The target is an sce7726 family protein from Gammaproteobacteria.

Target sequence: MKMLNDSLIRTEFVRKYIKDQSIVFHELAVKRGIAIADIVTVNSFAHCYEIKSDVDSLARLPTQVNAFSDVFRKVTLITTLKHLTKAQSIIPSWWGLIVARKEKEEVIFNYVRKSKKNPKDTSPDLLKILWNDELKSILSSRNIPFKKGFNRDELVNVIIKNSSAKFINDMFFAKMNERVNQSHHK

Starting binder sequence: SEEEAARELQNSRISAIEHNVREQISSKEAAARIIARMKEMAKQGVPIEDILAVALDENSKELQ

Here is the predicted structure of the unmutated complex.
């Protein structure tokens, strides 16, 4: 029986399609850990690629749909023929869909559809990926007042009240780029 | 039965691909060619897995 696991799909997808990306994250926790995104690319926007291989169940997919749809401008499910019909019935129509299949010794990726832009404003939950120090850094660099004791939700709310969606995406990209160039911000 | 379930699964995979071909490919002529090829391959007795592989490849190329 021909089976594709997460490791094989992840390795081959990154090798073939995510070349020279300056910002790629694996296993990115979102929504306070409710869900973990398999692959996130960050450029002018955040794009989540979630993998459901032959060995996975779809049991967590409805929860992941809710979490990832709150956070990312684009989301693409990478799955297999085993899961195609059921997964398509679960994911929103704006999510992209890729079928991974094994042909001889090669993994082939076929787009069923490309992701559309998320219809929801994702700014609040996107900013909540950042640490409190990163959020405070954004506010300080803009001379926006805040209380040092503010929690993440409070810091995010102040940024949203004082910023355009474009600025928020630009700052998110800048902070995530800093993470790639350095260890985790401490 | 297991035979009925397997046939229904394969039919649903065919239908899902046909639906996405119609919805995602802007050229109605290109979409029609892909679907006609699927039907012709089925008529010739080509195994369903091979039909799906060809249809997925053609659909993916049209979306690039």
């Amino acid at each position: 029986m021909k089976m594709l696991n997460d490791s094989l799909i992840r390795t081959e997808f990154v090798r073939k399609y995510i070349k020279d990306q300056s910002i790629v994250f694996h296993e990115l926790a979102v929504k306070r850990g409710i869900a973990i995104a398999d692959i996130v690319t960050v450029n002018s926007f955040a794009h989540c690629y979630e993998i459901k291989s032959d060995v996975d169940s779809l049991a967590r997919l409805p929860t992941q749909v809710n979490a990832f749809s709150d956070v990312f401008r684009k989301v693409t499910l990478i799955t297999t023929l085993k899961h195609l019909t059921k997964a398509q019935s679960i994911i929103p129509s704006w999510w992209g869909l890729i079928v991974a299949r094994k042909e001889k010794e090669e993994v082939i990726f076929n787009y069923v559809r490309k992701s559309k832009k998320n219809p929801k404003d994702t700014s609040p939950d996107l900013l909540k990926i950042l640490w409190n120090d990163e959020l405070k850094s954004i506010l300080s660099s803009r001379n926006i007042p805040f209380k040092k004791g503010f929690n993440r939700d409070e810091l995010v709310n102040v940024i949203i009240k004082n910023s355009s969606a474009k600025f928020i995406n630009d700052m998110f990209f800048a902070k995530m780029n800093e993470r790639v160039n350095q260890s985790h911000h401490k | 039965s297991e035979e009925e379930a397997a046939r229904e699964l394969q039919n649903s995979r065919i239908s899902a691909i046909e639906h996405n071909v119609r919805e995602q490919i802007s050229s109605k002529e290109a979409a029609a060619r892909i679907i006609a090829r699927m039907k012709e391959m089925a008529k010739q007795g080509v195994p369903i897995e091979d039909i799906l592989a060809v249809a997925l490849d053609e659909n993916s190329k049209e979306l690039q």

All structures and binding outcomes here are computed predictions, with no experimental measurements behind them.

## Design 1: positions 56 and 63

Problem: Could Leu56→Tyr/Leu63→Tyr give the starting binder a tighter hold on the target?

Solution: No, the predicted hold is far looser. In the binder's third helix, Leu56 rests against target Val99 and Asn110, while Leu63 meets target Tyr111 and makes a backbone hydrogen bond to Lys114. With the tyrosines, the binder cannot be placed reliably, perhaps because the rings are too bulky. The starting design is kept.

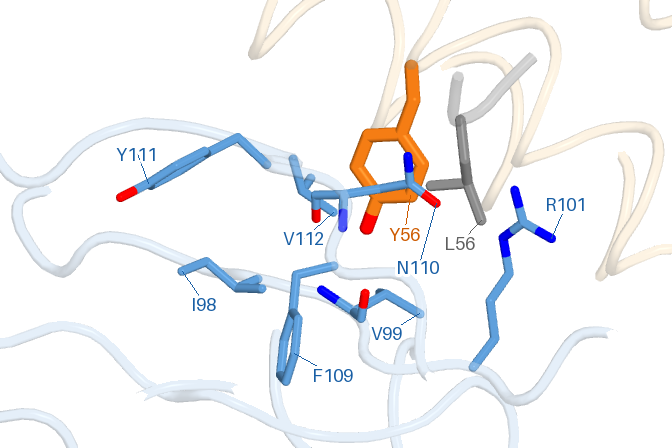
Leu56→Tyr, overlaid on the earlier pose near target Val99 and Asn110, with the old side chain gray, the new one orange and target residues blue. Here and below, any dashes link polar atoms that lie close in one sampled model; some don't hold up in repeat predictions, and the text doesn't count them.

## Design 2: positions 13 and 48

Problem: Will the target be bound less tightly after Arg13→Gln/Ile48→Ala?

Solution: No, it is predicted to be bound far more tightly. In the binder's first helix, Gln13 hydrogen-bonds to the backbone of target Leu81 just as arginine does, without the positive charge. Position 48, in the third helix, has no lasting target contact either way. These contacts do not explain the gain, and both mutations carry forward in the best design so far.

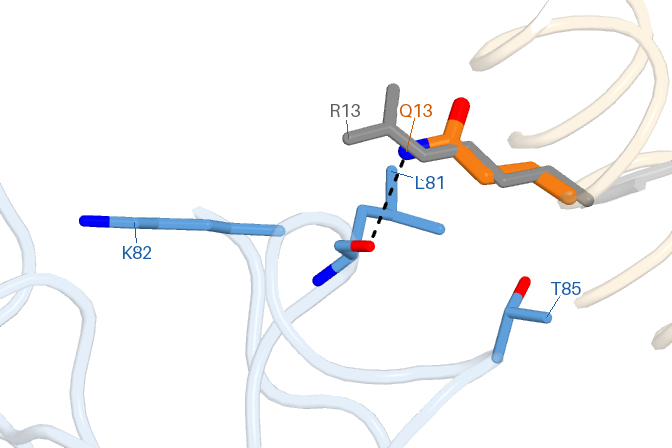
Arg13→Gln beside target Leu81, Lys82 and Thr85.

## Design 3: positions 63 and 64

Problem: In the computational model, does Leu63→Asn/Gln64→Arg tighten or loosen the complex?

Solution: It loosens it greatly compared with the best design so far. Binder Leu63 lies against target Tyr111 and Arg113, while the terminal Gln64 only grazes target Tyr111 and Lys114. No dependable binding arrangement emerges after the change. A short, polar asparagine may replace leucine's nonpolar surface poorly, and the added arginine may be unwelcome near positive target residues.

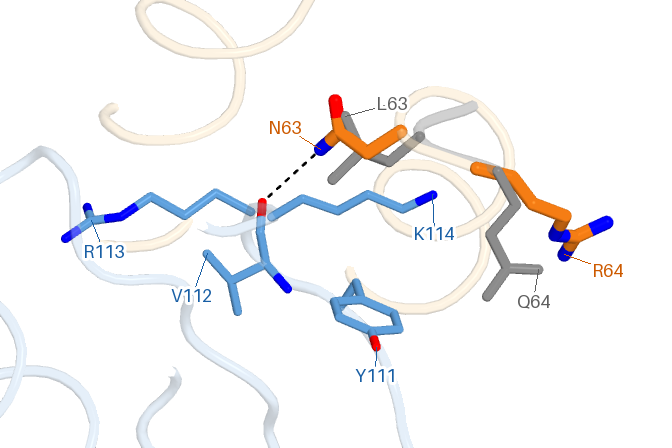
Leu63→Asn/Gln64→Arg beside target Tyr111, Arg113 and Lys114.

## Design 4: positions 12 and 60

Problem: Could Ser12→Leu/Ser60→Asp give the binder a tighter hold?

Solution: No, a much looser hold is predicted. Binder Ser12 hydrogen-bonds to target Thr85, which leucine only brushes. Binder Asp60 still meets target Asn110 but loses serine's contact with Tyr111, including the hydrogen bond to its backbone. Losing either small hydroxyl side chain could account for the drop.

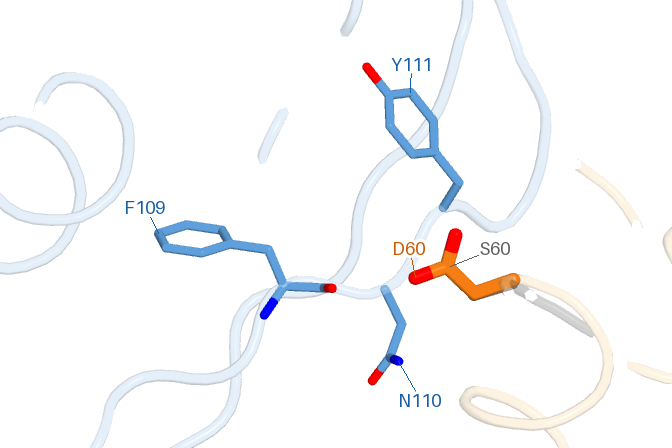
Ser60→Asp beside target Phe109, Asn110 and Tyr111.

## Design 5: position 16

Problem: Will the target be bound less tightly after Ala16→Thr?

Solution: No, more tightly, according to the prediction. Ala16, in the binder's first helix, hardly reaches target Gln88. Threonine sits against target Leu84 and hydrogen-bonds to Thr85, and binder Gln13 now also presses against target Leu81. Threonine's methyl and hydroxyl groups seem to suit this partly nonpolar, partly polar patch. The mutation joins the best design so far.

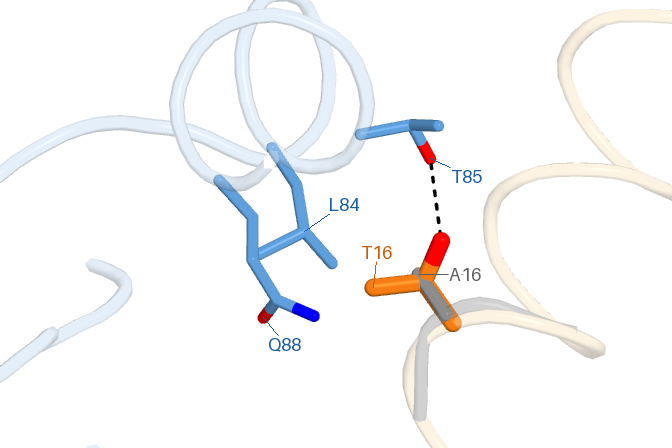
Ala16→Thr beside target Leu84, Thr85 and Gln88.

## Design 6: positions 20 and 59

Problem: In the model, does Asn20→Asp/Asn59→Pro tighten or loosen the complex?

Solution: It loosens it greatly. Binder Asn20 hydrogen-bonds to target Gln88, and binder Asn59 to the target backbone at Tyr111 and Val112. The mutant docks differently, with Asp20 forming a salt bridge to target Arg101 and Pro59 making no persistent contact. Proline may distort the third helix, and the new charge may favor the altered placement.

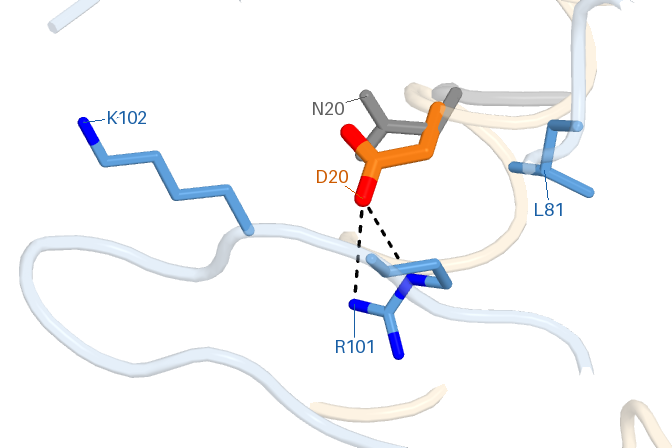
Asn20→Asp near target Leu81, Arg101 and Lys102, with the old binder overlaid on the new pose.

## Design 7: position 10

Problem: Could Gln10→Ala tighten the binder's hold on the target?

Solution: No, the predicted hold stays similar. Neither side chain at this first-helix position consistently touches the target, which probably explains the indifference. The best design so far keeps Gln10.

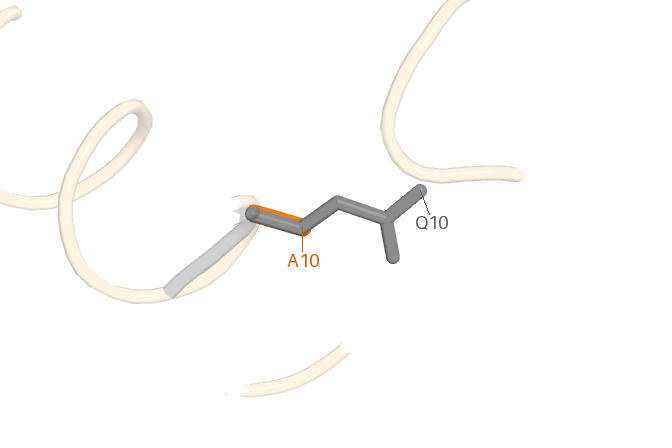
Gln10→Ala, with no target residue close enough to be drawn.

## Design 8: positions 18 and 60

Problem: Will the target be bound less tightly after Glu18→Ala/Ser60→Glu?

Solution: Yes, far less tightly in the prediction. Binder position 18 has no regular target contact before or after. Glu60 keeps serine's contacts and adds a hydrogen bond to target Asn110 and contact with Tyr111, but binder Leu63 loses its backbone hydrogen bond to target Lys114. The longer, charged side chain may displace the helix end, although Ala18 could also contribute.

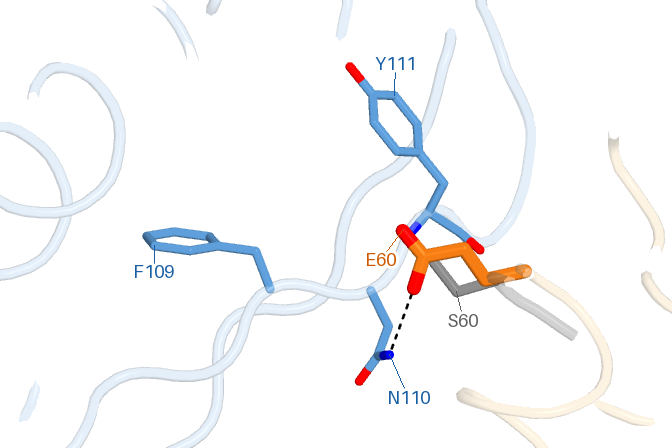
Ser60→Glu beside target Phe109, Asn110 and Tyr111.

## Design 9: positions 53 and 56

Problem: Does Ala53→Gly/Leu56→Ile tighten or loosen the modelled complex?

Solution: It loosens it sharply. Binder position 53 only skims target Arg101 in either form. Ile56 retains target Asn110 but loses Val99, while binder Ser12 and Gln13 no longer nestle against target Thr85 and Leu81, respectively. Isoleucine branches closer to the backbone than leucine and may fit less well, and glycine may destabilize the helix.

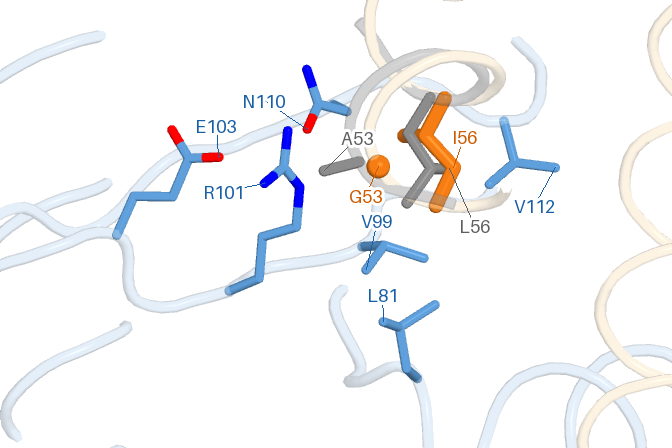
Ala53→Gly/Leu56→Ile beside target Val99, Arg101 and Asn110.

## Design 10: positions 9 and 24

Problem: Could Leu9→Phe/Gln24→Val give the binder a tighter hold?

Solution: No, the computed hold is far looser. Binder Phe9, like leucine, scarcely meets target Lys82. Binder Gln24 lies along target Arg113, which the shorter valine only grazes. The binder shifts, Ser12 loses its hold on target Thr85, and Gln13 fits less closely against target Leu81. Valine's shorter reach and weaker preference for helices may both matter.

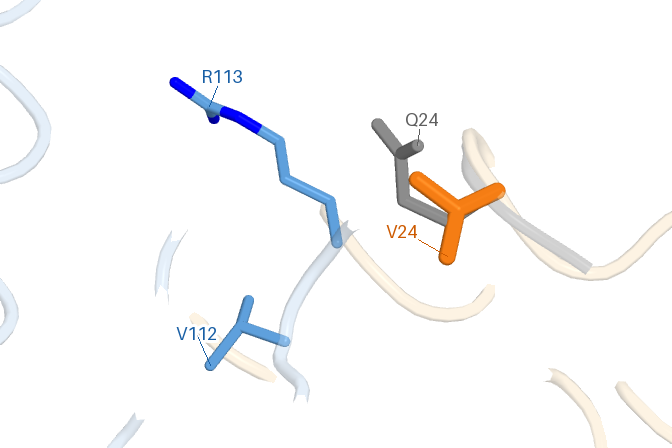
Gln24→Val beside target Val112 and Arg113.

## Design 11: positions 17 and 59

Problem: Will the target be bound less tightly after Ile17→Val/Asn59→Leu?

Solution: No, it is expected to be bound more tightly. Binder Val17 gives up most of isoleucine's contact with target Leu84. Leu59 trades asparagine's hydrogen bonds to the target backbone for nonpolar contact with target Val112. Binder Thr16, Leu56 and Leu63 also settle against target Thr85, Leu81 and Val112, respectively. The closer fit plausibly outweighs the losses, though neither mutation can be credited alone. Both enter the best design so far.

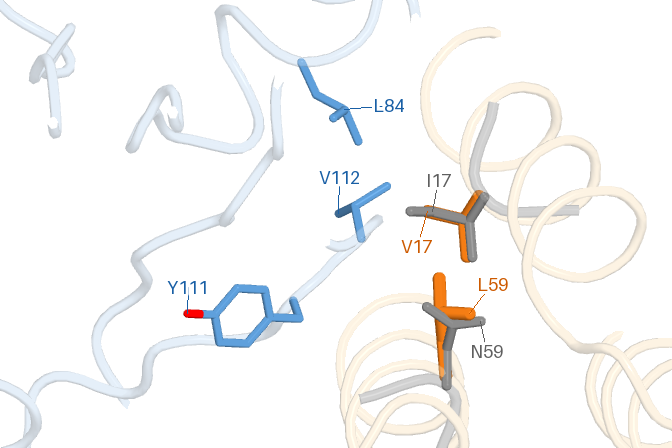
Ile17→Val/Asn59→Leu beside target Leu84, Tyr111 and Val112.

## Design 12: positions 59 and 60

Problem: In the computational model, does Leu59→Tyr/Ser60→Ile tighten or loosen the complex?

Solution: It loosens it greatly. Binder Leu59 and Ser60 sit against the target strand from Asn110 to Val112, and their replacement leaves the binder's position uncertain. Larger side chains may crowd this close approach, and isoleucine has no hydroxyl to offer the backbone of target Tyr111.

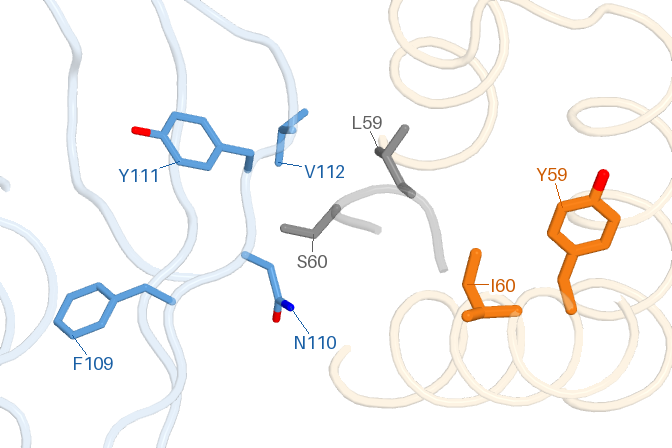
Leu59→Tyr/Ser60→Ile, overlaid on the earlier pose near target Asn110, Tyr111 and Val112.

## Design 13: positions 53 and 56

Problem: Could Ala53→Ile/Leu56→Tyr give the binder a firmer hold?

Solution: No, the predicted hold is much weaker. Binder Ile53 meets target Arg101 more fully, and Tyr56 reaches target Leu84 and Val112 while leaving Val99. The binder shifts, and its Ser12, Gln13 and Thr16 each lose an interaction with the target. Extra bulk on the third helix may pry the first helix out of place.

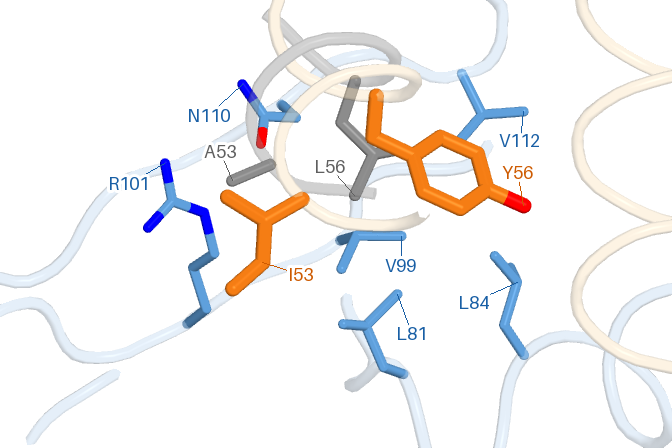
Ala53→Ile/Leu56→Tyr beside target Leu84, Val99, Arg101 and Val112.

## Design 14: positions 56 and 59

Problem: Will the target be bound less tightly after Leu56→Ile/Leu59→Met?

Solution: Yes, predicted binding is far weaker. Binder Met59 preserves the contact with target Val112, but Ile56 loses target Leu81. Binder Gln13 also eases away from that leucine, and Leu63 from target Arg113. Both replacements are nonpolar, which suggests that side-chain shape matters here too.

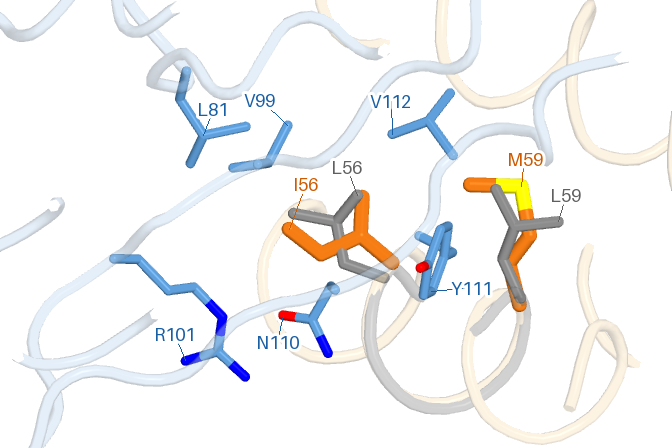
Leu56→Ile/Leu59→Met beside target Leu81, Val99, Asn110 and Val112.

## Design 15: position 63

Problem: In the model, does Leu63→Tyr tighten or loosen the complex?

Solution: It loosens it. Binder Tyr63 lies against target Tyr111, Arg113 and Lys114, but lacks leucine's contact with Val112 and backbone hydrogen bond to Lys114. Binder Leu56 and Ser60 gain hydrogen bonds to target Asn110 while losing their snug fit against target Leu81 and Asn110, respectively. The ring appears to change how the third helix sits, at a cost the new bonds do not repay.

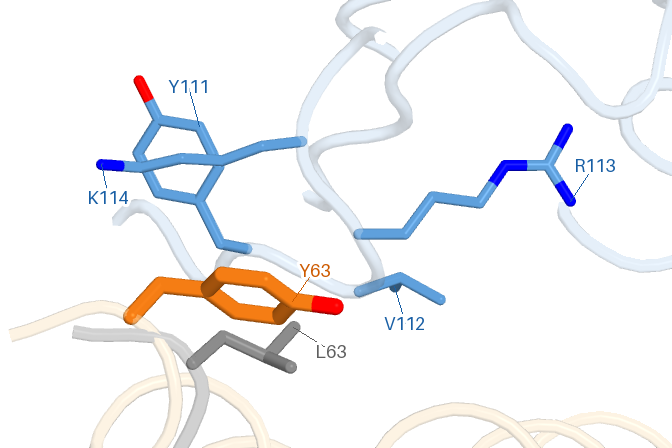
Leu63→Tyr beside target Tyr111, Val112, Arg113 and Lys114.

## Design 16: positions 24 and 59

Problem: Could Gln24→Tyr/Leu59→Val tighten the binder's hold?

Solution: No, the modelled hold is far looser. Binder Tyr24 keeps target Arg113, reaches Lys116 and hydrogen-bonds to the Ser93 backbone, while Val59 still meets target Val112. Other contacts appear too, but binder Thr16, Leu56 and Ser60 sit less closely against target Thr85, Leu81 and Asn110, respectively. Gains at the edge may not compensate for a poorer central fit.

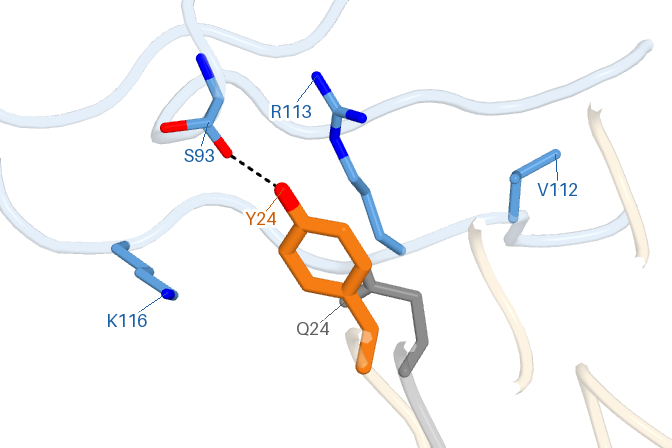
Gln24→Tyr beside target Ser93, Arg113 and Lys116.

## Design 17: positions 20 and 53

Problem: Will the target be bound less tightly after Asn20→Glu/Ala53→Glu?

Solution: Yes, far less tightly, the model predicts. Binder Glu20 retains target Gln88 and Val112 and adds a salt bridge to Arg113, while Glu53 forms one with target Arg101. Binder Thr16 fits less closely against target Thr85, but the contacts do not explain so large a drop. The cost of stripping water from the new charges is one possibility.

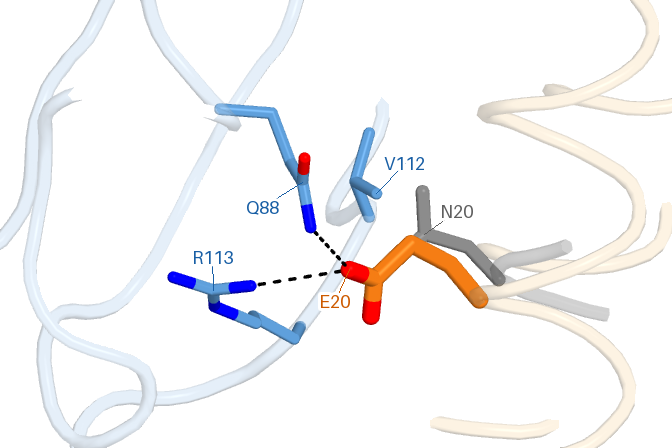
Asn20→Glu beside target Gln88, Val112 and Arg113.

## Design 18: positions 20 and 59

Problem: Does Asn20→Met/Leu59→Met tighten or loosen the computed complex?

Solution: It loosens it. Binder Met20 spreads across target Gln88, Val112 and Arg113 but lacks asparagine's hydrogen bond to Gln88. Met59 stays on target Val112, while binder Leu56 loses target Leu81 and Leu63 loses target Arg113. The missing bond and methionine's flexibility may each contribute.

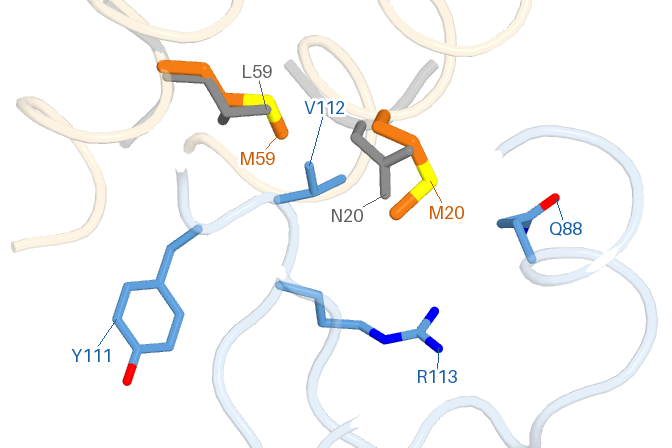
Asn20→Met/Leu59→Met beside target Gln88, Val112 and Arg113.

## What this target wants from a binder

The overall best is design 11, carrying Arg13→Gln/Ala16→Thr/Ile17→Val/Ile48→Ala/Asn59→Leu. Its interface is modelled with confidence, and it is predicted to bind far better than the starting design.

Final binder sequence: SEEEAARELQNSQISTVEHNVREQISSKEAAARIIARMKEMAKQGVPAEDILAVALDELSKELQ

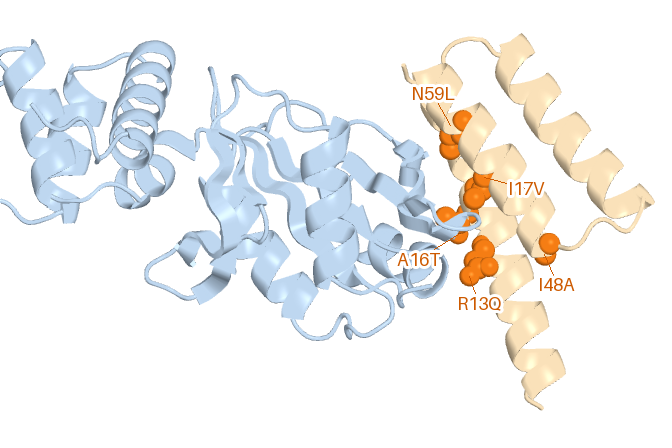
The whole final complex, with the target pale blue, the binder pale orange and side chains that differ from the start as orange spheres.

The predictions favor neutral, polar side chains where the binder's first helix meets the target's helical stretch from Leu81 to Gln88. Binder Ser12 and Thr16 hydrogen-bond with target Thr85, Gln13 with the backbone of target Leu81, and Asn20 with target Gln88. Farther along, binder Gln24 rests on target Arg113. Only Thr16 shows its benefit in isolation, since the large gain with Gln13 comes together with Ala48.

On the third helix, the predictions favor leucines at 56, 59 and 63, which together cover target Leu81, Val99 and the strand from Asn110 to Arg113. Among them, the binder's small Ser60 hydrogen-bonds to the target backbone. Binder Leu52 touches target Leu81 and Asp57 forms a salt bridge with target Arg101, though neither is tested by mutation.

The predictions disfavor designs with tyrosine or other replacements for those three leucines, larger residues at 60, or acidic residues at 20. Most of this evidence comes from paired mutations, so individual blame is uncertain. Added salt bridges and hydrogen bonds do not guarantee better predicted binding, and the favored designs appear to be those that keep both helices closely seated on the target at once.